# Mutating a nanobody against a bacterial STAS/SEC14 domain protein

The starting design is a nanobody that sits across strands and a neighbouring helix of its target, a bacterial STAS/SEC14 domain-containing protein. Every structure and outcome here is a computer prediction, with nothing measured in a lab.

Target sequence: MSYTIAISENGQYIICRVIGSMTVEIGQEFAKEMDSISRANNIKRFLTDVREAPNISSIYQNYEYAYKDMIDLKLQRDIRSAILADTADATHNFLETVARNAGYDVRVFHDESAAIAWLNEEM

Starting nanobody: QVQLQESGGGLVQPGGSLRLSCAASGLSISRAYMSWYRQAPGKERELVATTSPSGSSIQYADSVKGRFTISRDNAKNTVSLQMNSLKPEDTAVYYCNLVEVETYRGGSYWGQGTQVTVSS

The two are predicted to dock like this:
């Protein structure tokens, strides 16, 4: 199993926990599932926990993900998305940059409480 | 192991009714969002109805509002979909979906589906 998806205790955000190395293919799979749950339950805040999942995709693959794959999947653009990465893990920073440049509200965090606080802020 | 088993599908004439049931095992649905989706041949899977863990929030696709009713019975660990005034366009495989409220090991689960055919 590459990931699990749940809804938070307070019902305000969707949680995806990734197990093993992160690839753009796995990212497309859970992004599509999270988008479906988001639309069904009107939840616009995502926590993607990648503390166990360094991003092993190339610079080109991450660029293509942000500028092509997210559009092709018709993912909602009004999502507040926190990526929770291990303190020493910078492998998700490039995706954060290109996704933000593509107009998505994505931020990388290294502290779970900080990520959750940001997700719970008024939008 | 969490399992979802749908039942109640079948062949029905236009204007008829069916009641689908989804029995969950391996966890309590009292802490889960329960949904029905459907997928017709050659089409993407679409939401039909969803209900929050308490039942206080319910959503329906526009195409089924007023005809379908989702209900949950936490004591029996089941969710149901009452389908009235059925139309040929309601023909699809209907899937039960469970999304846990995260406490320790949350997850999302799907049933195997039950066929509903609305035809003369």
């Amino acid at each position: 199993m590459s990931y699990t998806i749940a809804i938070s205790e307070n019902g305000q955000y969707i949680i995806c926990r990734v197990i093993g190395s992160m690839t753009v293919e796995i990212g497309q799979e859970f992004a599509k599932e999270m988008d479906s749950i988001s639309r069904a339950n009107n939840i616009k805040r995502f926590l993607t926990d990648v503390r166990e999942a360094p991003n092993i995709s190339s610079i080109y693959q991450n660029y293509e993900y942000a500028y092509k794959d997210m559009i092709d999947l018709k993912l909602q653009r009004d999502i507040r998305s926190a990526i929770l990465a291990d303190t020493a893990d910078a492998t998700h920073n490039f995706l954060e940059t290109v996704a933000r440049n593509a107009g998505y509200d994505v931020r990388v965090f290294h502290d779970e409480s900080a990520a959750i606080a940001w997700l719970n802020e008024e939008m | 192991q969490v399992q979802l088993q749908e039942s109640g599908g079948g062949l029905v004439q236009p204007g008829g009714s069916l009641r689908l049931s989804c029995a969950a095992s391996g966890l309590s649905i009292s802490r889960a969002y329960m949904s029905w989706y459907r997928q017709a041949p050659g089409k993407e899977r679409e939401l039909v109805a969803t209900t929050s863990p308490s039942g206080s929030s319910i959503q329906y696709a526009d195409s089924v509002k007023g005809r379908f009713t989702i209900s949950r019975d936490n004591a029996k660990n089941t969710v149901s979909l009452q389908m009235n005034s059925l139309k040929p366009e309601d023909t699809a495989v209907y899937y039960c979906n469970l999304v846990e409220v995260e406490t320790y090991r949350g997850g999302s689960y799907w049933g195997q589906g039950t066929q509903v055919t609305v035809s003369s």

Residues are numbered sequentially along each chain, not by an antibody scheme.

The nanobody's third binding loop, CDR3, runs along a target strand, with backbone hydrogen bonds from E100 and E102 to target I7 and from S108 to target I5. In CDR1, R31 pairs with target E9, and Y33 rests against target I7 and N41. Framework residues Y37 and L47, with T50 of CDR2, meet the target helix at S36 and A40.

## V99M

What happens when methionine replaces V99 in CDR3?

Result: A large predicted loss of binding. Valine nestles against target A6, I7 and I37, between strand and helix. With methionine, the nanobody cannot be placed on the target with confidence. The longer side chain may not fit a space that suits compact valine.

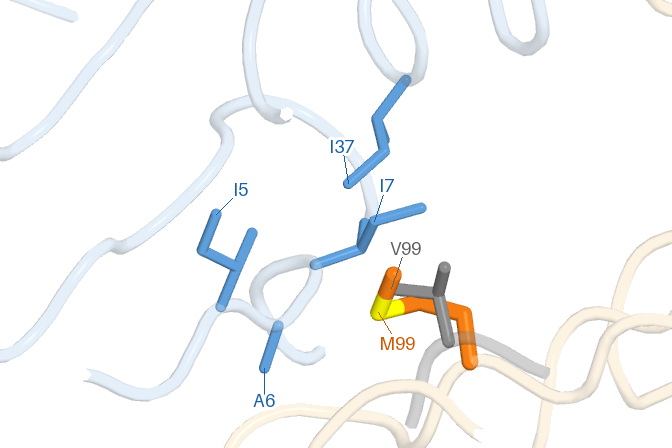
V99M near target I5, A6, I7 and I37, with the old side chain in gray, the new one in orange and target residues in blue. In every panel, a dashed line is a polar contact in that particular model; the description keeps to bonds found in a majority of the models.

## R31I

How does isoleucine fare in place of R31 in CDR1?

Result: Predicted affinity falls. Arginine forms a salt bridge with target E9, whereas isoleucine finds no lasting contact. A backbone hydrogen bond appears between nanobody G107 and target I5 but does not compensate. A hydrophobic residue may suit this acidic neighbourhood less than a positive one.

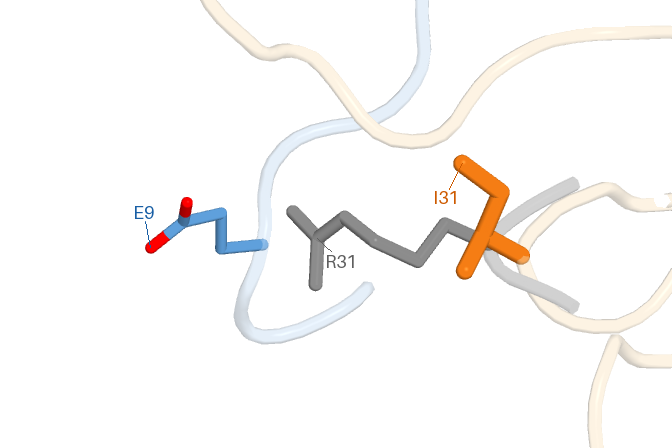
R31I beside target E9.

## E102K

What does reversing the charge of E102 in CDR3 do?

Result: It is predicted to impair binding severely. Besides its backbone bond, glutamate contacts target A6 and I15 and forms a salt bridge with target R17. The variant has no reliable pose, but repulsion between lysine and that arginine is a plausible cause.

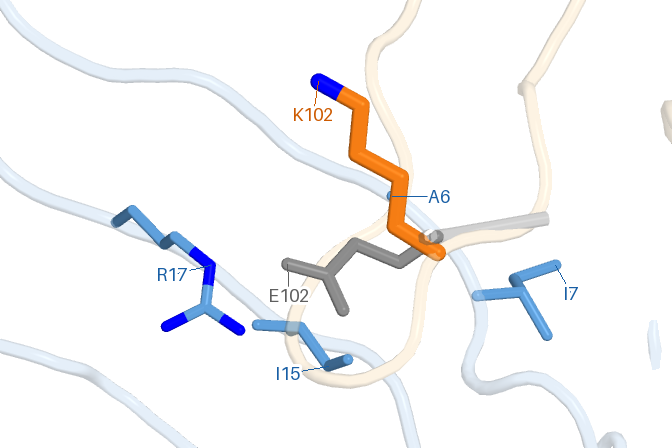
E102K laid onto the earlier design's pose, with target A6, I7, I15 and R17.

## V101A

What if V101 in CDR3 is trimmed to alanine?

Result: Predicted affinity falls sharply. Valine leans against target E9, and with alanine the arrangement of the complex becomes uncertain. Valine branches close to the backbone and favors extended conformations, so it may also help shape this stretch of the loop.

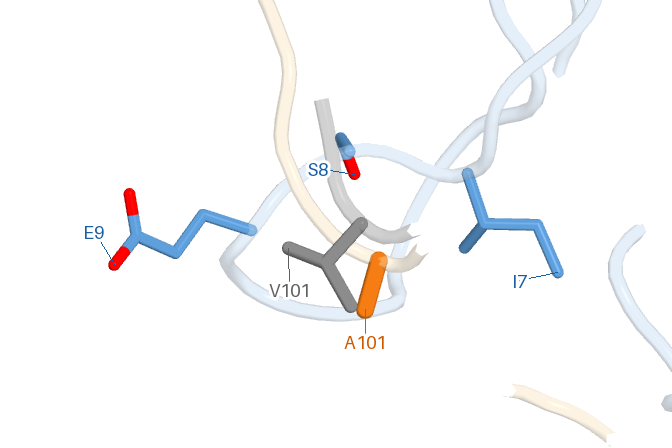
V101A alongside target I7, S8 and E9.

## Y33R

How does arginine compare with Y33 in CDR1?

Result: The predicted loss is large. Tyrosine lies against target I7 and N41, while the arginine variant yields no trustworthy placement. A flexible, charged chain is probably a poor substitute for a flat ring beside hydrophobic I7.

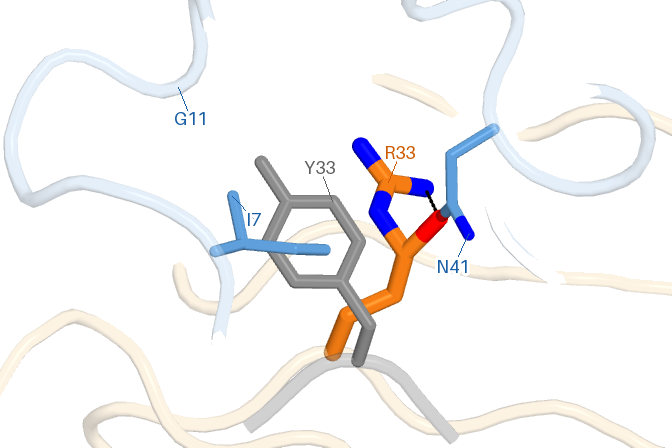
Y33R with target I7, G11 and N41.

## T50S

What comes of swapping T50 in CDR2 for serine?

Result: Binding is predicted to improve, and this variant becomes the best design so far. Serine keeps threonine's contact with target A40 and adds a hydrogen bond to its backbone. Nanobody Y37 also gains a bond to the backbone of target S36. Dropping a methyl group may let this face settle better against the helix.

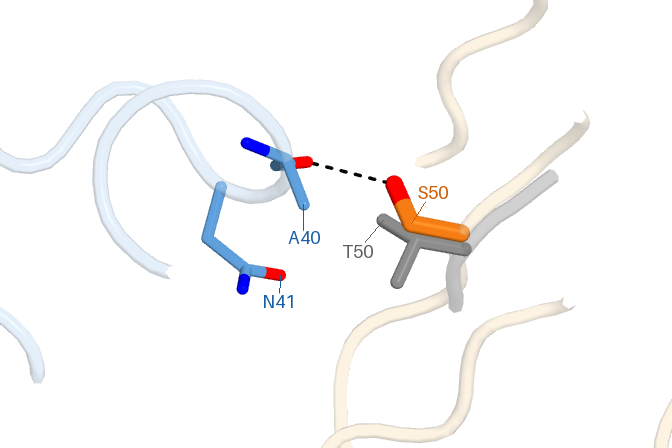
T50S next to target A40 and N41.

## E100D

With T50S carried forward, what if E100 in CDR3 is shortened to aspartate?

Result: Predicted affinity falls steeply, and the binding position is left in doubt. Glutamate bonds to target I7 only through its backbone, so direct contacts do not explain why the side chain matters. An effect on loop shape is possible.

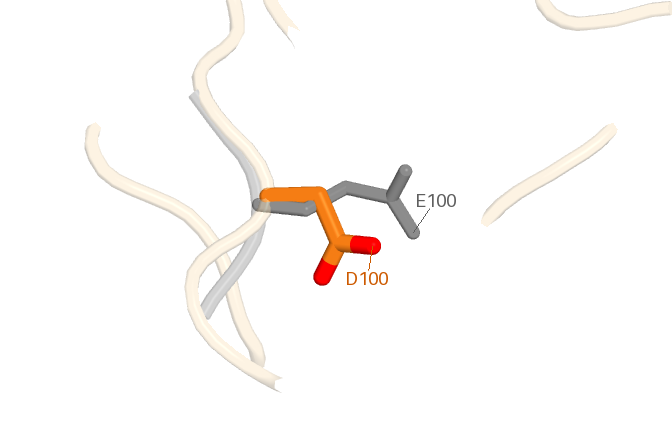
E100D laid onto the earlier design's pose, with no target residue close enough to draw.

## Y33T

How does a small polar residue, threonine, do at position 33 of CDR1?

Result: The mutation is predicted to impair binding greatly. No dependable pose emerges to show what replaces tyrosine's contacts with target I7 and N41. Threonine also carries a hydroxyl, but probably lacks the reach to span both residues.

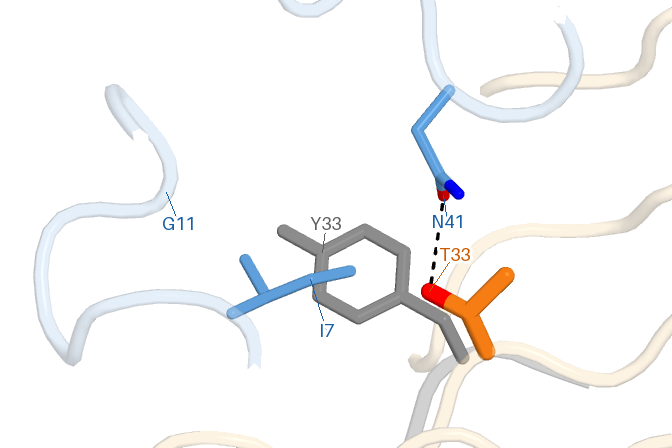
Y33T near target I7, G11 and N41.

## V101L

What happens when V101 in CDR3 grows to leucine?

Result: A large predicted loss. The pose is too uncertain to say whether leucine keeps valine's contact with target E9. Since a smaller and a larger hydrophobic residue both fare badly, valine's particular size and branching seem to matter.

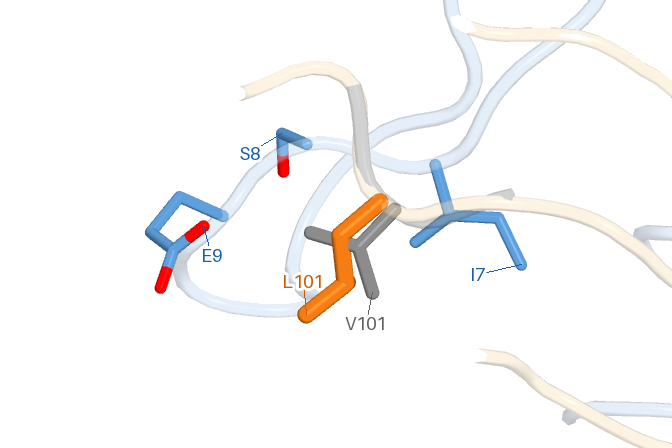
V101L beside target I7, S8 and E9.

## S108G

What is the effect of glycine in place of S108 in CDR3?

Result: Predicted affinity falls a long way. Serine hydrogen-bonds to target E33 and pairs its backbone with target I5, whereas glycine only grazes E33. Nanobody E102 also loses contact with target A6. Having no side chain likely leaves this end of the loop looser and less well anchored.

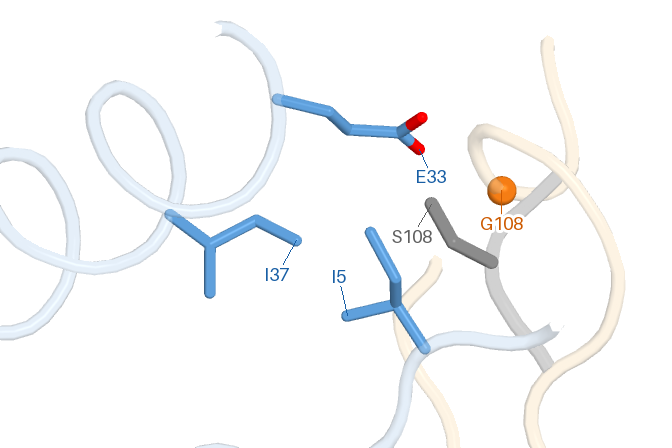
S108G with target I5, E33 and I37.

## S108F

What is the effect of phenylalanine at the same position?

Result: Predicted affinity rises, so S108F joins T50S in the best design so far. Serine's hydrogen bonds give way to packing against target I5 and E33. The broad ring plausibly covers enough of the isoleucine and of the glutamate's carbon chain to outweigh those bonds.

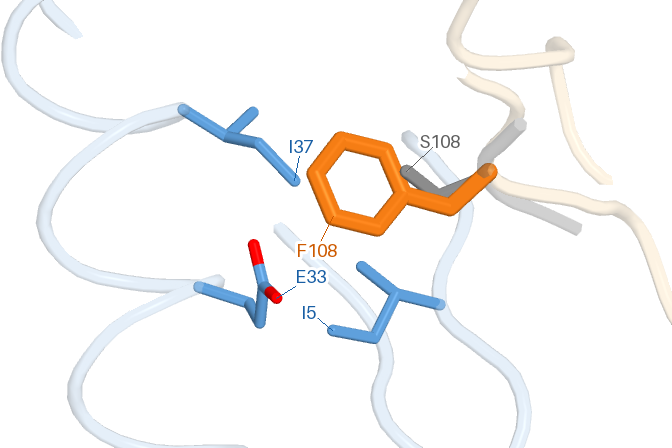
S108F with target I5, E33 and I37.

## E102K alongside T50S and S108F

How does lysine at position 102 of CDR3 behave in this updated design?

Result: It is again predicted to impair binding severely. This time the contacts can be read: lysine keeps the backbone bond to target I7 and still meets I15, but loses glutamate's packing against A6 and R17 and its salt bridge to R17. That supports the idea that charge pairing matters here.

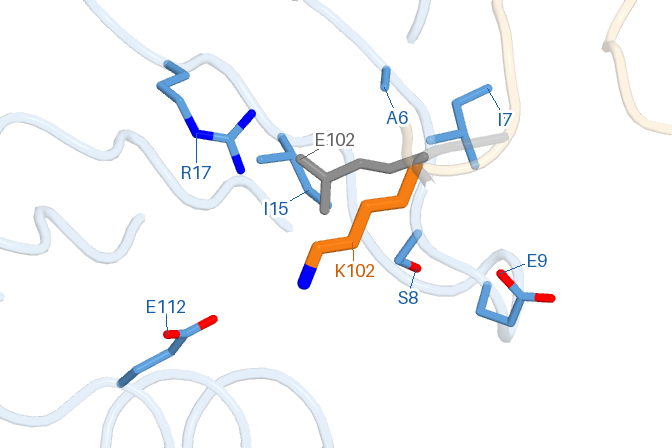
E102K among target residues including A6, I7, I15 and R17.

## G107N

What if G107 in CDR3 becomes asparagine?

Result: A predicted gain, and G107N is carried forward with T50S and S108F. Glycine only brushes target I5 and A6. Asparagine rests against target T4 and hydrogen-bonds to the backbone of I5, although nanobody E102 gives up its contact with A6. An amide suits the exposed backbone groups of a strand, which may explain the gain.

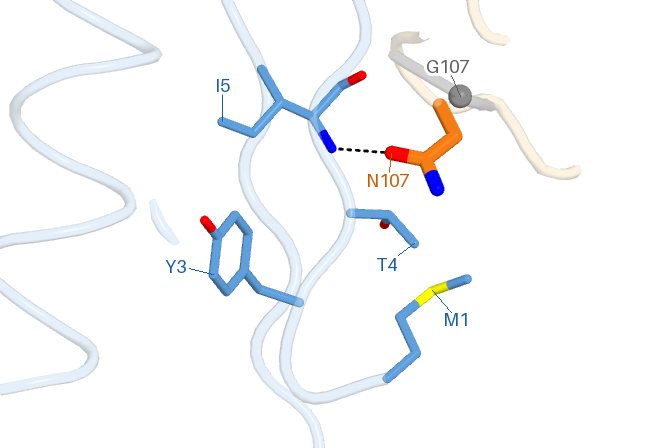
G107N near target M1, Y3, T4 and I5.

## N107I

How does isoleucine compare with the new asparagine?

Result: Predicted affinity falls sharply. The contact with target T4 and the hydrogen bond to I5 both disappear, leaving faint contact with I5 and A6. Isoleucine's side chain cannot hydrogen-bond, which suggests that asparagine contributes through its polar group and shape more than its bulk.

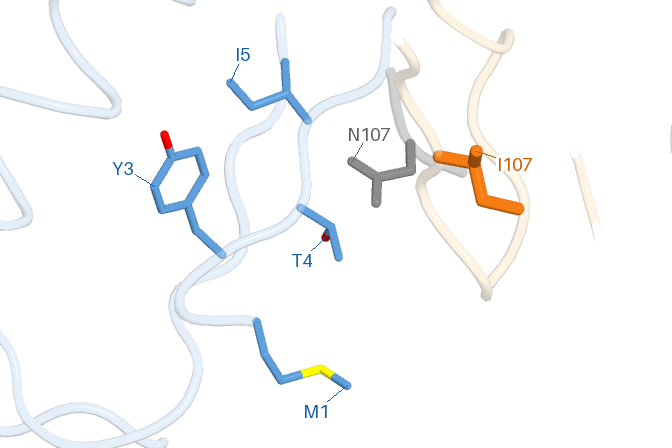
N107I near target M1, Y3, T4 and I5.

## F108G

With N107 next door, what does glycine do in place of F108?

Result: It brings a large predicted loss. In the best design so far, phenylalanine lies against target Y3, I5 and E33, and the backbone bond to I5 is present again. The glycine variant cannot be positioned reliably. Lost packing and added flexibility could both contribute.

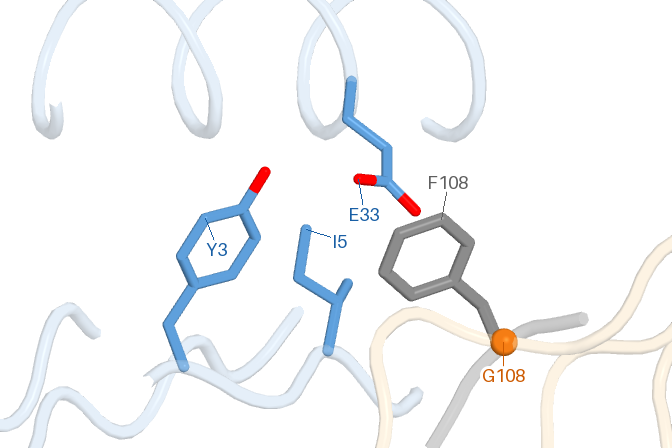
F108G beside target Y3, I5 and E33.

## E100L

What follows from replacing E100 in CDR3 with leucine?

Result: The mutation is predicted to impair binding greatly. Leucine preserves the backbone bond to target I7, so local contacts offer no explanation. Elsewhere, a salt bridge between nanobody framework residue R45 and target E33 is lost. Together with E100D, this hints at an indirect role that depends on glutamate's length as well as its charge.

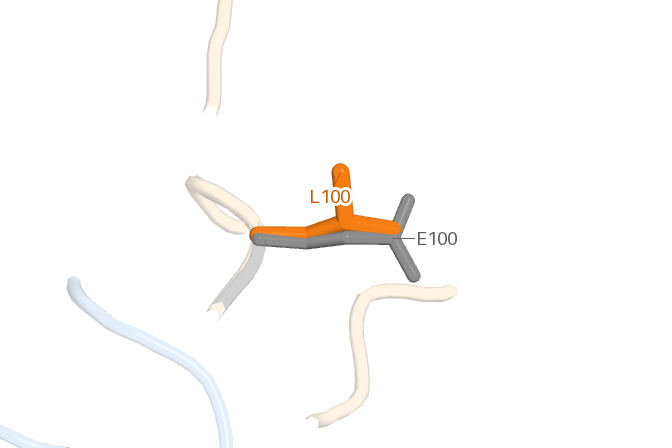
E100L, with no target residue close enough to draw.

## Y33G

What happens when Y33 in CDR1 becomes glycine?

Result: Predicted affinity falls. Glycine loses tyrosine's contact with target I7 and scarcely reaches N41, and the salt bridge from nanobody R31 to target E9 goes too. New contacts may cushion the loss: nanobody Q59 bonds to the backbone of target R39, V101 meets target I7, and F108 meets target I37.

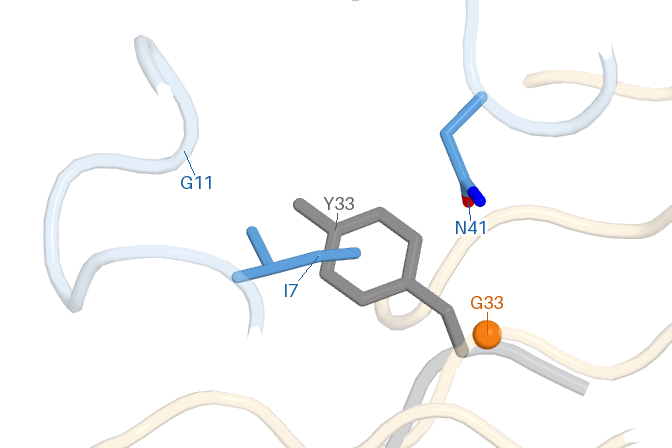
Y33G with target I7, G11 and N41.

## R31K

How does lysine fare in place of R31 in CDR1?

Result: Predicted binding is essentially unchanged, and the best design so far keeps arginine. Lysine makes no persistent target contact, so the salt bridge to target E9 appears dispensable. Set beside R31I, this suggests that positive charge or polarity matters more than the bridge itself, though the two mutations are made in different designs.

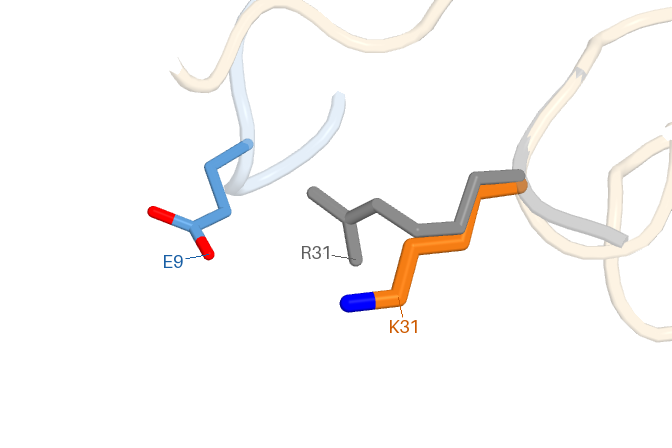
R31K beside target E9.

## The final design

The best design overall carries T50S, G107N and S108F. Its predicted binding is far better than that of the starting design, and its interface is modelled with confidence.

Final nanobody: QVQLQESGGGLVQPGGSLRLSCAASGLSISRAYMSWYRQAPGKERELVASTSPSGSSIQYADSVKGRFTISRDNAKNTVSLQMNSLKPEDTAVYYCNLVEVETYRGNFYWGQGTQVTVSS

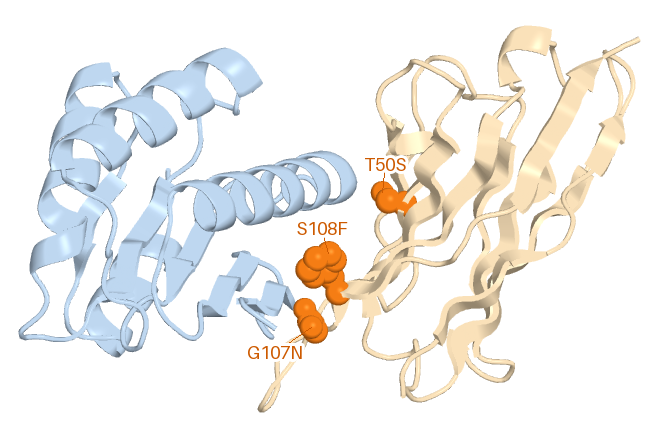
The whole final complex, with the target in pale blue, the nanobody in pale orange and the side chains that differ from the start as orange spheres.

## What this target wants from a binder

The predictions favor a CDR3 that pairs its backbone with the target strand at I5 and I7. Along that loop, they prefer compact valines at 99 and 101, glutamate at 100 for reasons the contacts leave unclear, and a negative glutamate at 102 facing target R17. Further on, they reward a hydrogen-bonding asparagine at 107 and an aromatic ring at 108 that covers target Y3, I5 and E33.

Outside CDR3, they favor tyrosine at 33 against target I7 and N41, and a small serine at 50 that bonds to the helix at target A40. Position 31 accepts either arginine or lysine.

The changes to avoid, by these predictions, are resizing the valines, shortening E100 or making it hydrophobic, placing a positive charge at 102, putting isoleucine at 31 or 107, and removing the ring at 33 or 108.